The starting design was a 120-residue nanobody against dihydrofolate reductase from Pseudomonadota. Every structure and outcome described here was computed, and nothing was measured.

Target sequence: MSFKRPKLMMIVAMAKNRMIGKDNQMPWHLPDDLKYFKAQTLNKPVIMGRKTFESIGARPLPNRPNLVISRNPDFQAEGIQVFDSVELAIESVAEADEVVIMGGAQLYAQWLDKVDRLLITEVDAAPEGDAFFPVIDRQAWREVSRQHHPADARHPFAFDFVEYHKRT

Starting nanobody: QVQLVESGGGLVQPGGSLRLSCAASGFTLSDYLSSWVRQAPGEGFEWVSSIRGGRVFKDGDSAKGRFTTSRDDAKNTLYLQMSNLQPEDTGVYYCATTELITPEEVLVSWGQGTQVTVSS

Co-folded model of the target and the binder:
Amino acid sequence: MSFKRPKLMMIVAMAKNRMIGKDNQMPWHLPDDLKYFKAQTLNKPVIMGRKTFESIGARPLPNRPNLVISRNPDFQAEGIQVFDSVELAIESVAEADEVVIMGGAQLYAQWLDKVDRLLITEVDAAPEGDAFFPVIDRQAWREVSRQHHPADARHPFAFDFVEYHKRT
Amino acid sequence: QVQLVESGGGLVQPGGSLRLSCAASGFTLSDYLSSWVRQAPGEGFEWVSSIRGGRVFKDGDSAKGRFTTSRDDAKNTLYLQMSNLQPEDTGVYYCATTELITPEEVLVSWGQGTQVTVSS
Repeated sequence: MSFKRPKLMMIVAMAKNRMIGKDNQMPWHLPDDLKYFKAQTLNKPVIMGRKTFESIGARPLPNRPNLVISRNPDFQAEGIQVFDSVELAIESVAEADEVVIMGGAQLYAQWLDKVDRLLITEVDAAPEGDAFFPVIDRQAWREVSRQHHPADARHPFAFDFVEYHKRT
Repeated sequence: QVQLVESGGGLVQPGGSLRLSCAASGFTLSDYLSSWVRQAPGEGFEWVSSIRGGRVFKDGDSAKGRFTTSRDDAKNTLYLQMSNLQPEDTGVYYCATTELITPEEVLVSWGQGTQVTVSS
């Protein structure tokens, strides 16, 4: 029996100023970022707050366990598991190789220093907002890859797919 | 037929103002995410602002908030009020609307663009 916990990662799309929302909305829709998100999280348990679950249409992401954090004991939806803490959610999938935290802002802030890697889509915009990804300390995090996606007919905004690993 | 027509561009001196319009037909503009995007000569597209429902998203880093975005639902028209224009604001300004077909598929409709030239 292994005593290792799963690796933890975060995935997020954020603007250059780390903005991730205003009134629970974004100024963009990026279909190729959604495709990247689905590919990167396929077959991995995903942990999200209740508001994030609602923002993706209140439907579970297929082909992966959906673990939703809510302190409301009456909250439930078909196809998800509900926990009142991230720790309990991680325990429920202790056999997984890697677990994904996909927001919102409170979960990112609470767990950034506890995860092993970050997949960040850095959108080429700096909108004003009220929700932000926490500051990424570059002494604690190393950029290991960056792939540029230009703006095009379906994407009014350019963006980069970026991976960071926690420095040892 | 879905159509977006930009207007209001032109030649202006530094410090000047312009109001760009984007008239929509064939759909109700307020039902979609609408954006202003610009392209300077030889450059890629740069996001300027967006509006969704009653919420405006504007560039917090571009030059002190010199641009104001609004929508007139009665006229089905998107506006970009530009003030204190500088030479780096020169480019073609487009409006775009995004319709979500599925979570994985969008339809973006583009106008033809309107030229803004800031030159002494």

Residues are numbered sequentially along each chain, not by an antibody scheme. The nanobody sat mostly on target loops. In CDR2, Phe57 lay against the target's Met19, Lys22, Gln25, Met26 and Pro27, while Ser50 and Arg52 hydrogen-bonded to the backbone of that stretch. Framework residues Phe45, Trp47 and Trp110 covered the target loops around Pro127 and Pro156. CDR3 ran past target His29 and Pro31, and its Glu104 formed a salt bridge with target Lys38. This design was the first template, the running best on which substitutions were made.

## Round 1: positions 35 and 59

Serine 35 was changed to arginine and aspartate 59 to glutamate, and predicted binding was far weaker. Ser35 in CDR1 had only grazed target Pro27 and Phe157, as Asp59 in CDR2 had grazed target Ala126 and Pro127. The variant could not be placed reliably. Longer charged side chains may have fitted poorly against this nonpolar surface, but the two effects could not be separated.

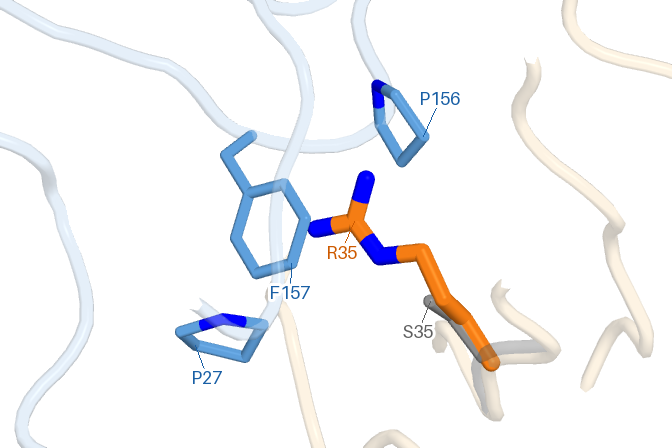
Serine 35 to arginine, overlaid on the template's pose, with the old side chain gray, the new one orange, and target Pro27, Pro156 and Phe157 blue. Throughout, dashed lines are the polar contacts of just the one model drawn; some don't hold up in repeat predictions, and the text doesn't count them.

## Round 2: position 55

Changing arginine 55 to glutamine left predicted binding about the same. This CDR2 residue traded its salt bridge with target Asp23 for a hydrogen bond, and rested against target Lys22. The charge therefore seemed dispensable, though the template kept its arginine.

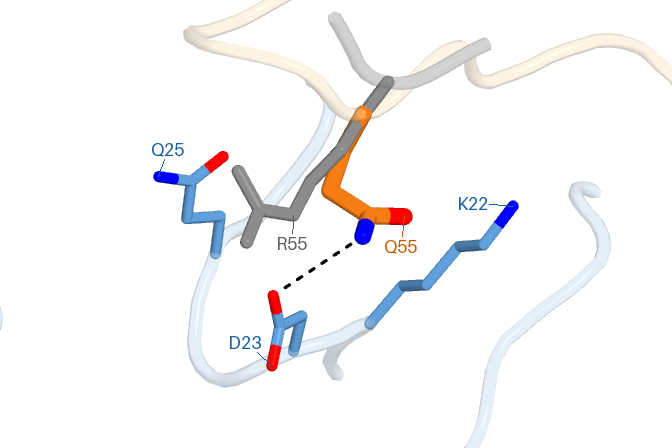
Arginine 55 to glutamine beside target Lys22, Asp23 and Gln25.

## Round 3: position 57

With phenylalanine 57 changed to leucine, the nanobody was predicted to bind far worse. The ring had spanned target Met19, Lys22 and Gln25 through Pro27, and no dependable pose emerged without it. Leucine is also hydrophobic, so the loss suggested that the size and flat face of the ring mattered.

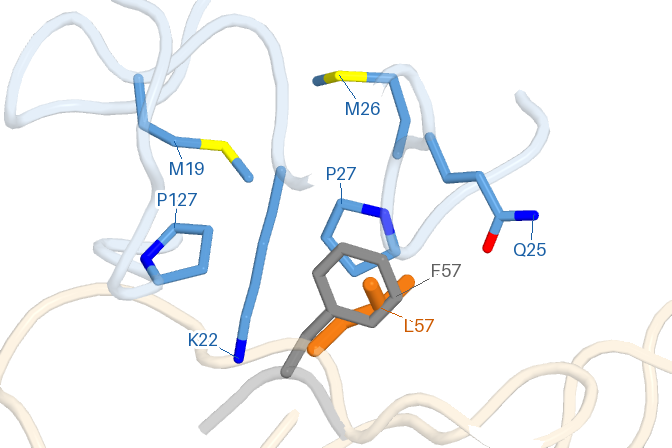
Phenylalanine 57 to leucine, overlaid on the template's pose, among target Met19, Lys22, Gln25, Met26 and Pro27.

## Round 4: positions 57 and 106

Phenylalanine 57 to leucine was paired with valine 106 to isoleucine, and the pair was far inferior by the score. Val106 in CDR3 had leaned on target Pro31, but the variant's contacts were too uncertain to read. Losing the ring had been enough for such a drop, so little was learned about isoleucine except that it offered no rescue.

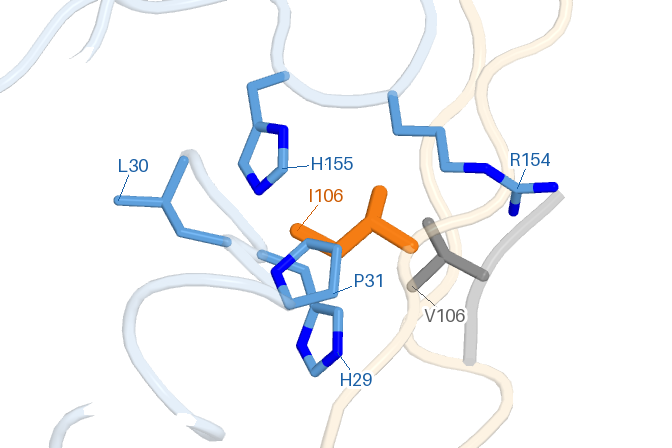
Valine 106 to isoleucine, overlaid on the template's pose, near target His29, Pro31 and Arg154.

## Round 5: positions 57 and 58

Combining phenylalanine 57 to leucine with lysine 58 to alanine gave much weaker predicted binding. Lys58 had lain against target Glu128, and their backbones had shared a hydrogen bond. Alanine could in principle keep that bond, but the model settled on no convincing arrangement. The missing ring was again a sufficient explanation.

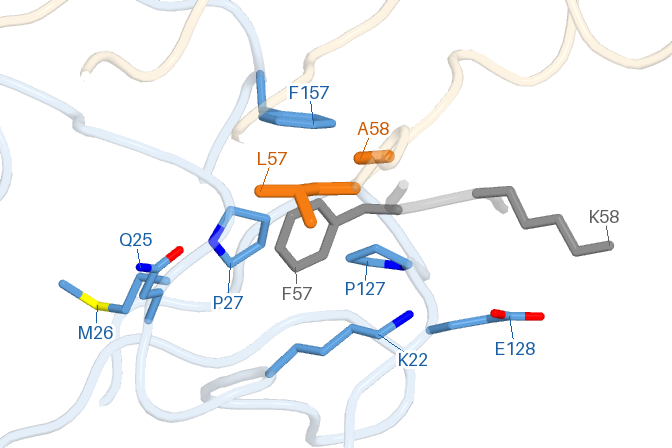
Phenylalanine 57 to leucine and lysine 58 to alanine, with target Lys22, Pro27, Pro127 and Glu128.

## Round 6: position 57

The substitution of phenylalanine 57 to histidine was far inferior by the score, and the variant's placement was uncertain. Histidine is flat and aromatic, but smaller and more polar. Taken with leucine, it suggested that the patch around target Met19, Met26 and Pro27 needed a side chain both broad and nonpolar.

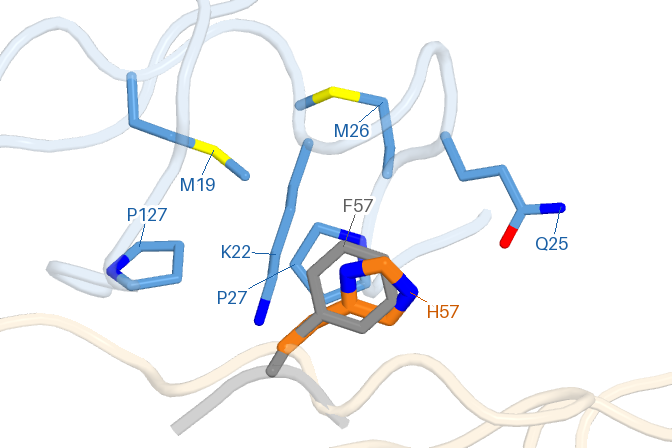
Phenylalanine 57 to histidine, overlaid on the template's pose, among target Met19, Lys22, Gln25, Met26 and Pro27.

## Round 7: position 59

Changing aspartate 59 to leucine made predicted binding far weaker, with no trustworthy pose. The aspartate's faint contact with target Ala126 and Pro127 did not explain so large a loss. It may have helped shape the segment in which the binder's Lys58 and Gly60 bonded to the target backbone. The starting design remained the template.

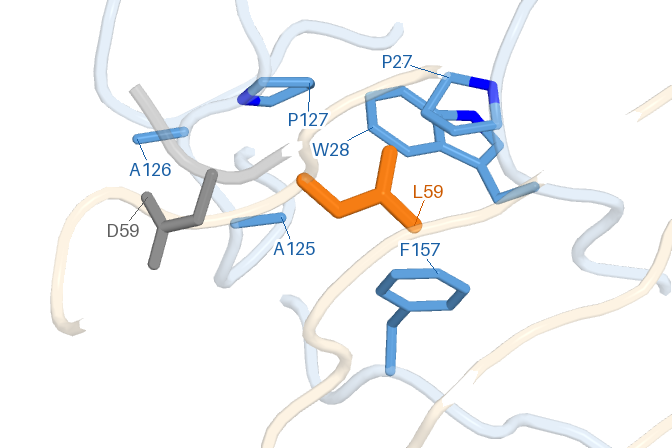
Aspartate 59 to leucine, overlaid on the template's pose, near target Pro27, Ala126 and Pro127.

## Round 8: positions 35 and 106

A variant carrying serine 35 to tyrosine and valine 106 to alanine was predicted to bind better, and it became the template. Where serine had hardly reached the target, Tyr35 pressed against its Trp28, Pro156 and Phe157 and hydrogen-bonded to the backbone of its His29. Ala106 only skimmed target Pro31, while the binder's Glu104 gained contact with target Lys35.

The tyrosine looked the likelier source of the gain, with a ring to fill a nonpolar gap and a hydroxyl suited to the backbone beyond. This round alone could not separate it from the alanine.

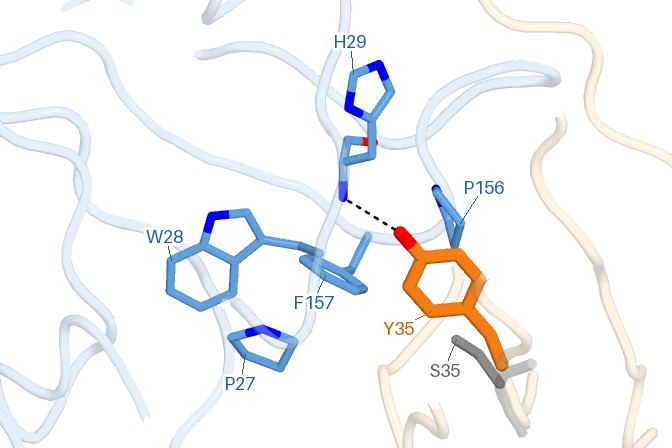
Serine 35 to tyrosine among target Trp28, His29, Pro156 and Phe157.

## Round 9: positions 104 and 108

Glutamate 104 to leucine and valine 108 to glutamine together were far inferior to the new template by the score. Glu104 had lain against target Lys35 and Lys38, forming a salt bridge with the latter, and Val108 had rested on target Arg154. The variant had no reliable pose. Removing an acid beside two lysines was a plausible cost, although the polar replacement at 108 may also have hurt.

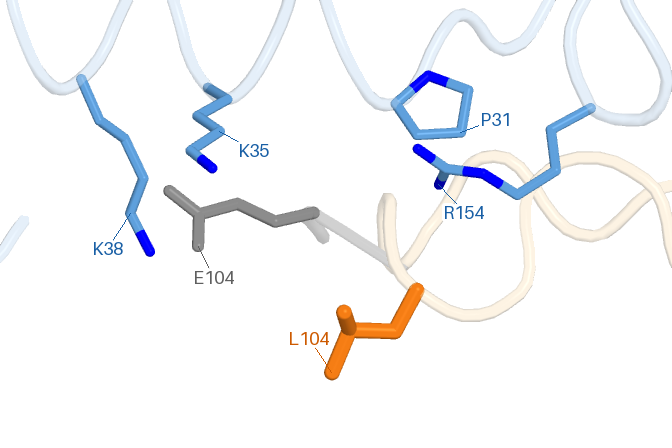
Glutamate 104 to leucine, overlaid on the template's pose, near target Pro31, Lys35 and Lys38.

## Round 10: position 50

When serine 50 was changed to asparagine, the design was predicted to bind much worse. Ser50 had sat against target Pro27 and hydrogen-bonded to its backbone. The new contacts could not be established, but the larger amide may have lacked the room or the geometry to replace the hydroxyl.

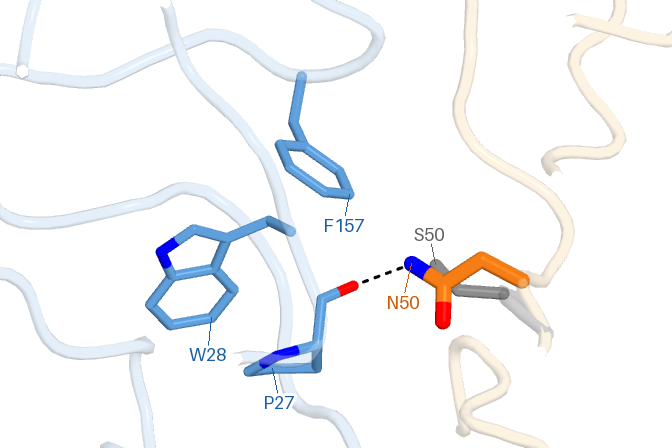
Serine 50 to asparagine beside target Pro27, Trp28 and Phe157.

## Round 11: positions 55 and 107

Arginine 55 to glutamine was combined with leucine 107 to glutamate. Predicted binding was stronger, and both entered the template. Gln55 again touched target Lys22 and replaced the salt bridge to target Asp23 with a hydrogen bond. Position 107 in CDR3 had no lasting target contact before or after.

Glutamine alone had been neutral on the earlier template, which pointed toward Glu107 or the combination. The contacts did not explain the gain.

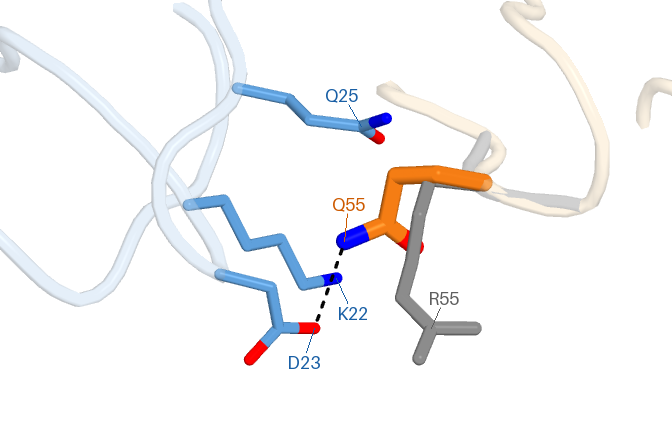
Arginine 55 to glutamine with target Lys22, Asp23 and Gln25.

## Round 12: position 58

The substitution of lysine 58 to serine was superior by the score and was carried forward. Ser58 kept the backbone hydrogen bond with target Glu128 but gave up the lysine's packing against it. The main chain thus appeared to supply the useful interaction. Shedding a long, flexible side chain may have helped, though no new contact accounted for the improvement.

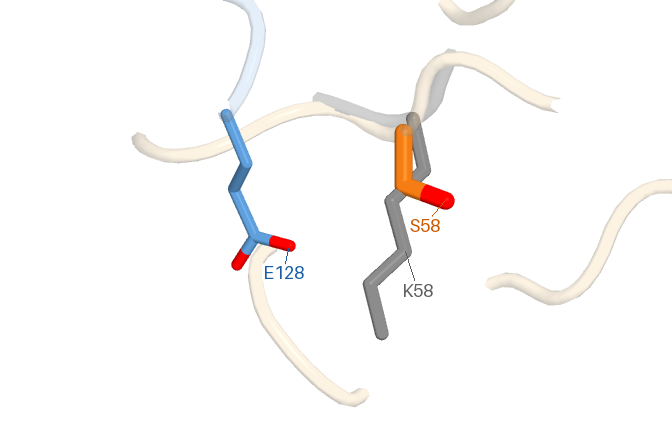
Lysine 58 to serine beside target Glu128.

## Round 13: position 29

Changing leucine 29 to phenylalanine made no appreciable difference to predicted binding. Neither side chain at this CDR1 position engaged the target consistently, and the template kept leucine.

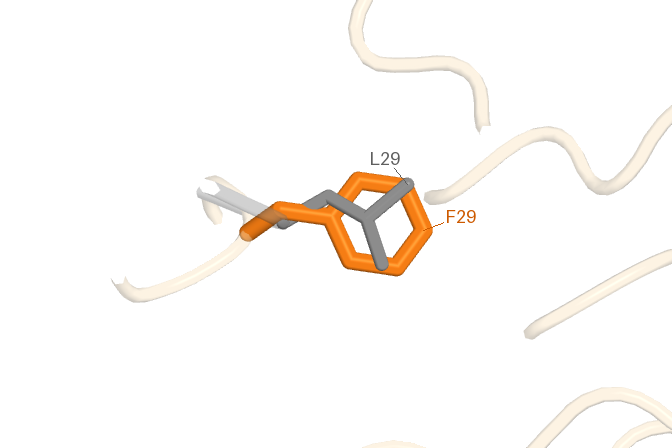
Leucine 29 to phenylalanine, with no target residue close enough to be drawn.

## Round 14: position 52

With arginine 52 changed to valine, the nanobody was predicted to bind worse. In the template, Arg52 hydrogen-bonded to the backbones of target Met26 and Trp28. Valine, short and without side-chain donors, merely brushed target Gln25 and Met26. The backbone hydrogen bond from the binder's Pro103 to target His29 also disappeared, suggesting that the arginine helped seat CDR3 as well.

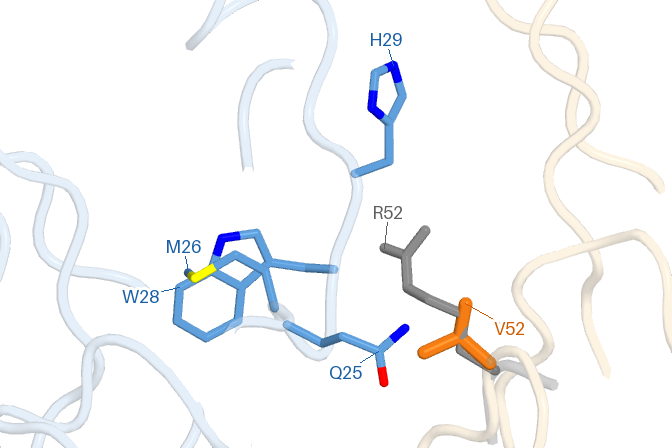
Arginine 52 to valine near target Gln25, Met26, Trp28 and His29.

## Round 15: positions 34 and 102

Serine 34 to threonine and threonine 102 to serine together came out about level with the template by the score. Position 34 still made no steady contact, Ser102 lightly touched target His29, and the binder's Val108 gained contact with target Ala153. These conservative changes apparently added too little to matter, and neither was kept.

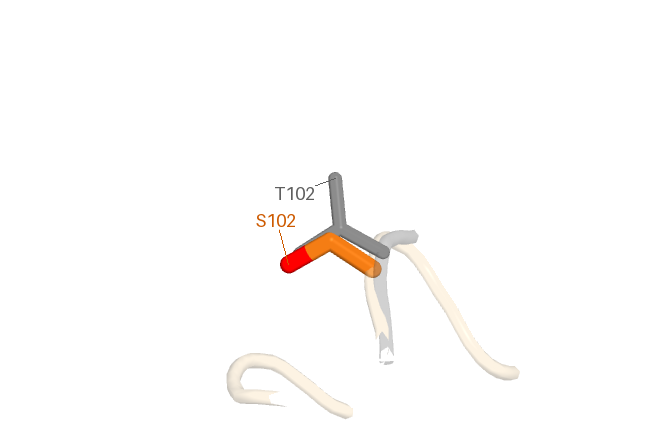
Threonine 102 to serine, with no target residue close enough to be drawn.

## Round 16: position 35

Changing tyrosine 35 to leucine gave far weaker predicted binding. Leu35 still met target Pro156 and Phe157, but lost the contact with target Trp28 and the hydrogen bond to target His29. Elsewhere, the binder's Arg52 lost its bond to target Trp28, and Glu104 parted from target Lys35. This single substitution supported the reading of round 8: hydrophobic bulk seemed insufficient without tyrosine's reach and hydroxyl.

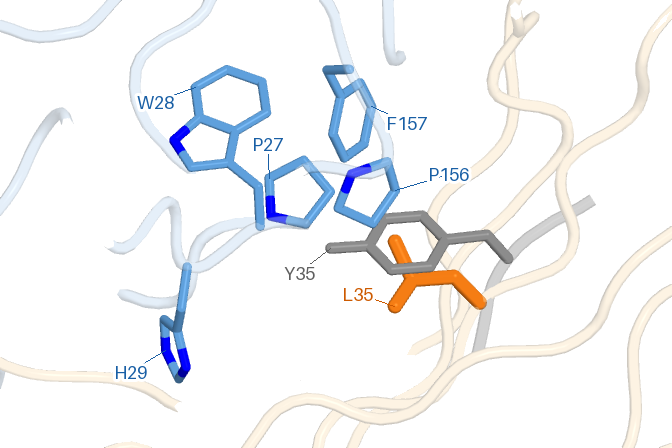
Tyrosine 35 to leucine among target Trp28, His29, Pro156 and Phe157.

## Round 17: positions 35 and 57

A variant with tyrosine 35 to serine and phenylalanine 57 to leucine was predicted to bind far worse. Ser35 scarcely reached target Pro27, and Leu57 held only target Lys22 and Pro27. Hydrogen bonds from the binder's Arg52, Ser58 and Pro103 to target Trp28, Glu128 and His29, respectively, were lost.

The binder's Val37, Phe45 and Arg52 picked up contacts with target Pro156, Asp152 and Gln25, but these did not compensate. The result agreed with the cost of removing either ring alone.

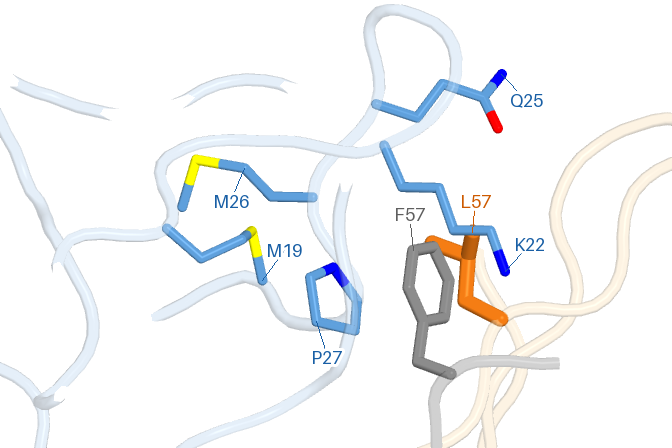
Phenylalanine 57 to leucine with target Met19, Lys22, Gln25, Met26 and Pro27.

## The final design and what the target wants

The best design was the template from round 12, predicted to bind far better than the start and with a confidently modelled interface. It carried serine 35 to tyrosine, arginine 55 to glutamine, lysine 58 to serine, valine 106 to alanine and leucine 107 to glutamate.

Final nanobody: QVQLVESGGGLVQPGGSLRLSCAASGFTLSDYLSYWVRQAPGEGFEWVSSIRGGQVFSDGDSAKGRFTTSRDDAKNTLYLQMSNLQPEDTGVYYCATTELITPEEAEVSWGQGTQVTVSS

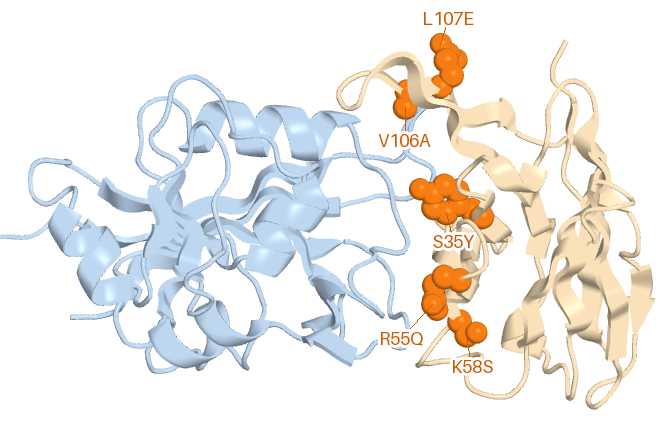
The whole final complex, with the target pale blue, the binder pale orange and the side chains that differ from the start as orange spheres.

The predictions favored a binder that held the target's Met26 to His29 stretch with two aromatic side chains and hydrogen bonds to its backbone. Binder position 57 called for phenylalanine's broad nonpolar face, and position 35 for a tyrosine bridging target Trp28, Pro156 and Phe157. A small hydroxyl at 50 and a long donor, arginine, at 52 suited the target backbone. An acid at 104 facing target Lys38 probably helped, though it was never tested alone. The binder's framework aromatics Phe45, Trp47 and Trp110 also lined the interface but were never varied.

Binder positions 55 and 58 did not need a positive charge and accepted neutral polar residues, while the changes tried at 29, 34 and 102 mattered little. The predictions argued against leucine at 35, 57 or 59, histidine at 57, asparagine at 50 and valine at 52. They also disfavored arginine at 35 paired with glutamate at 59, and leucine at 104 paired with glutamine at 108.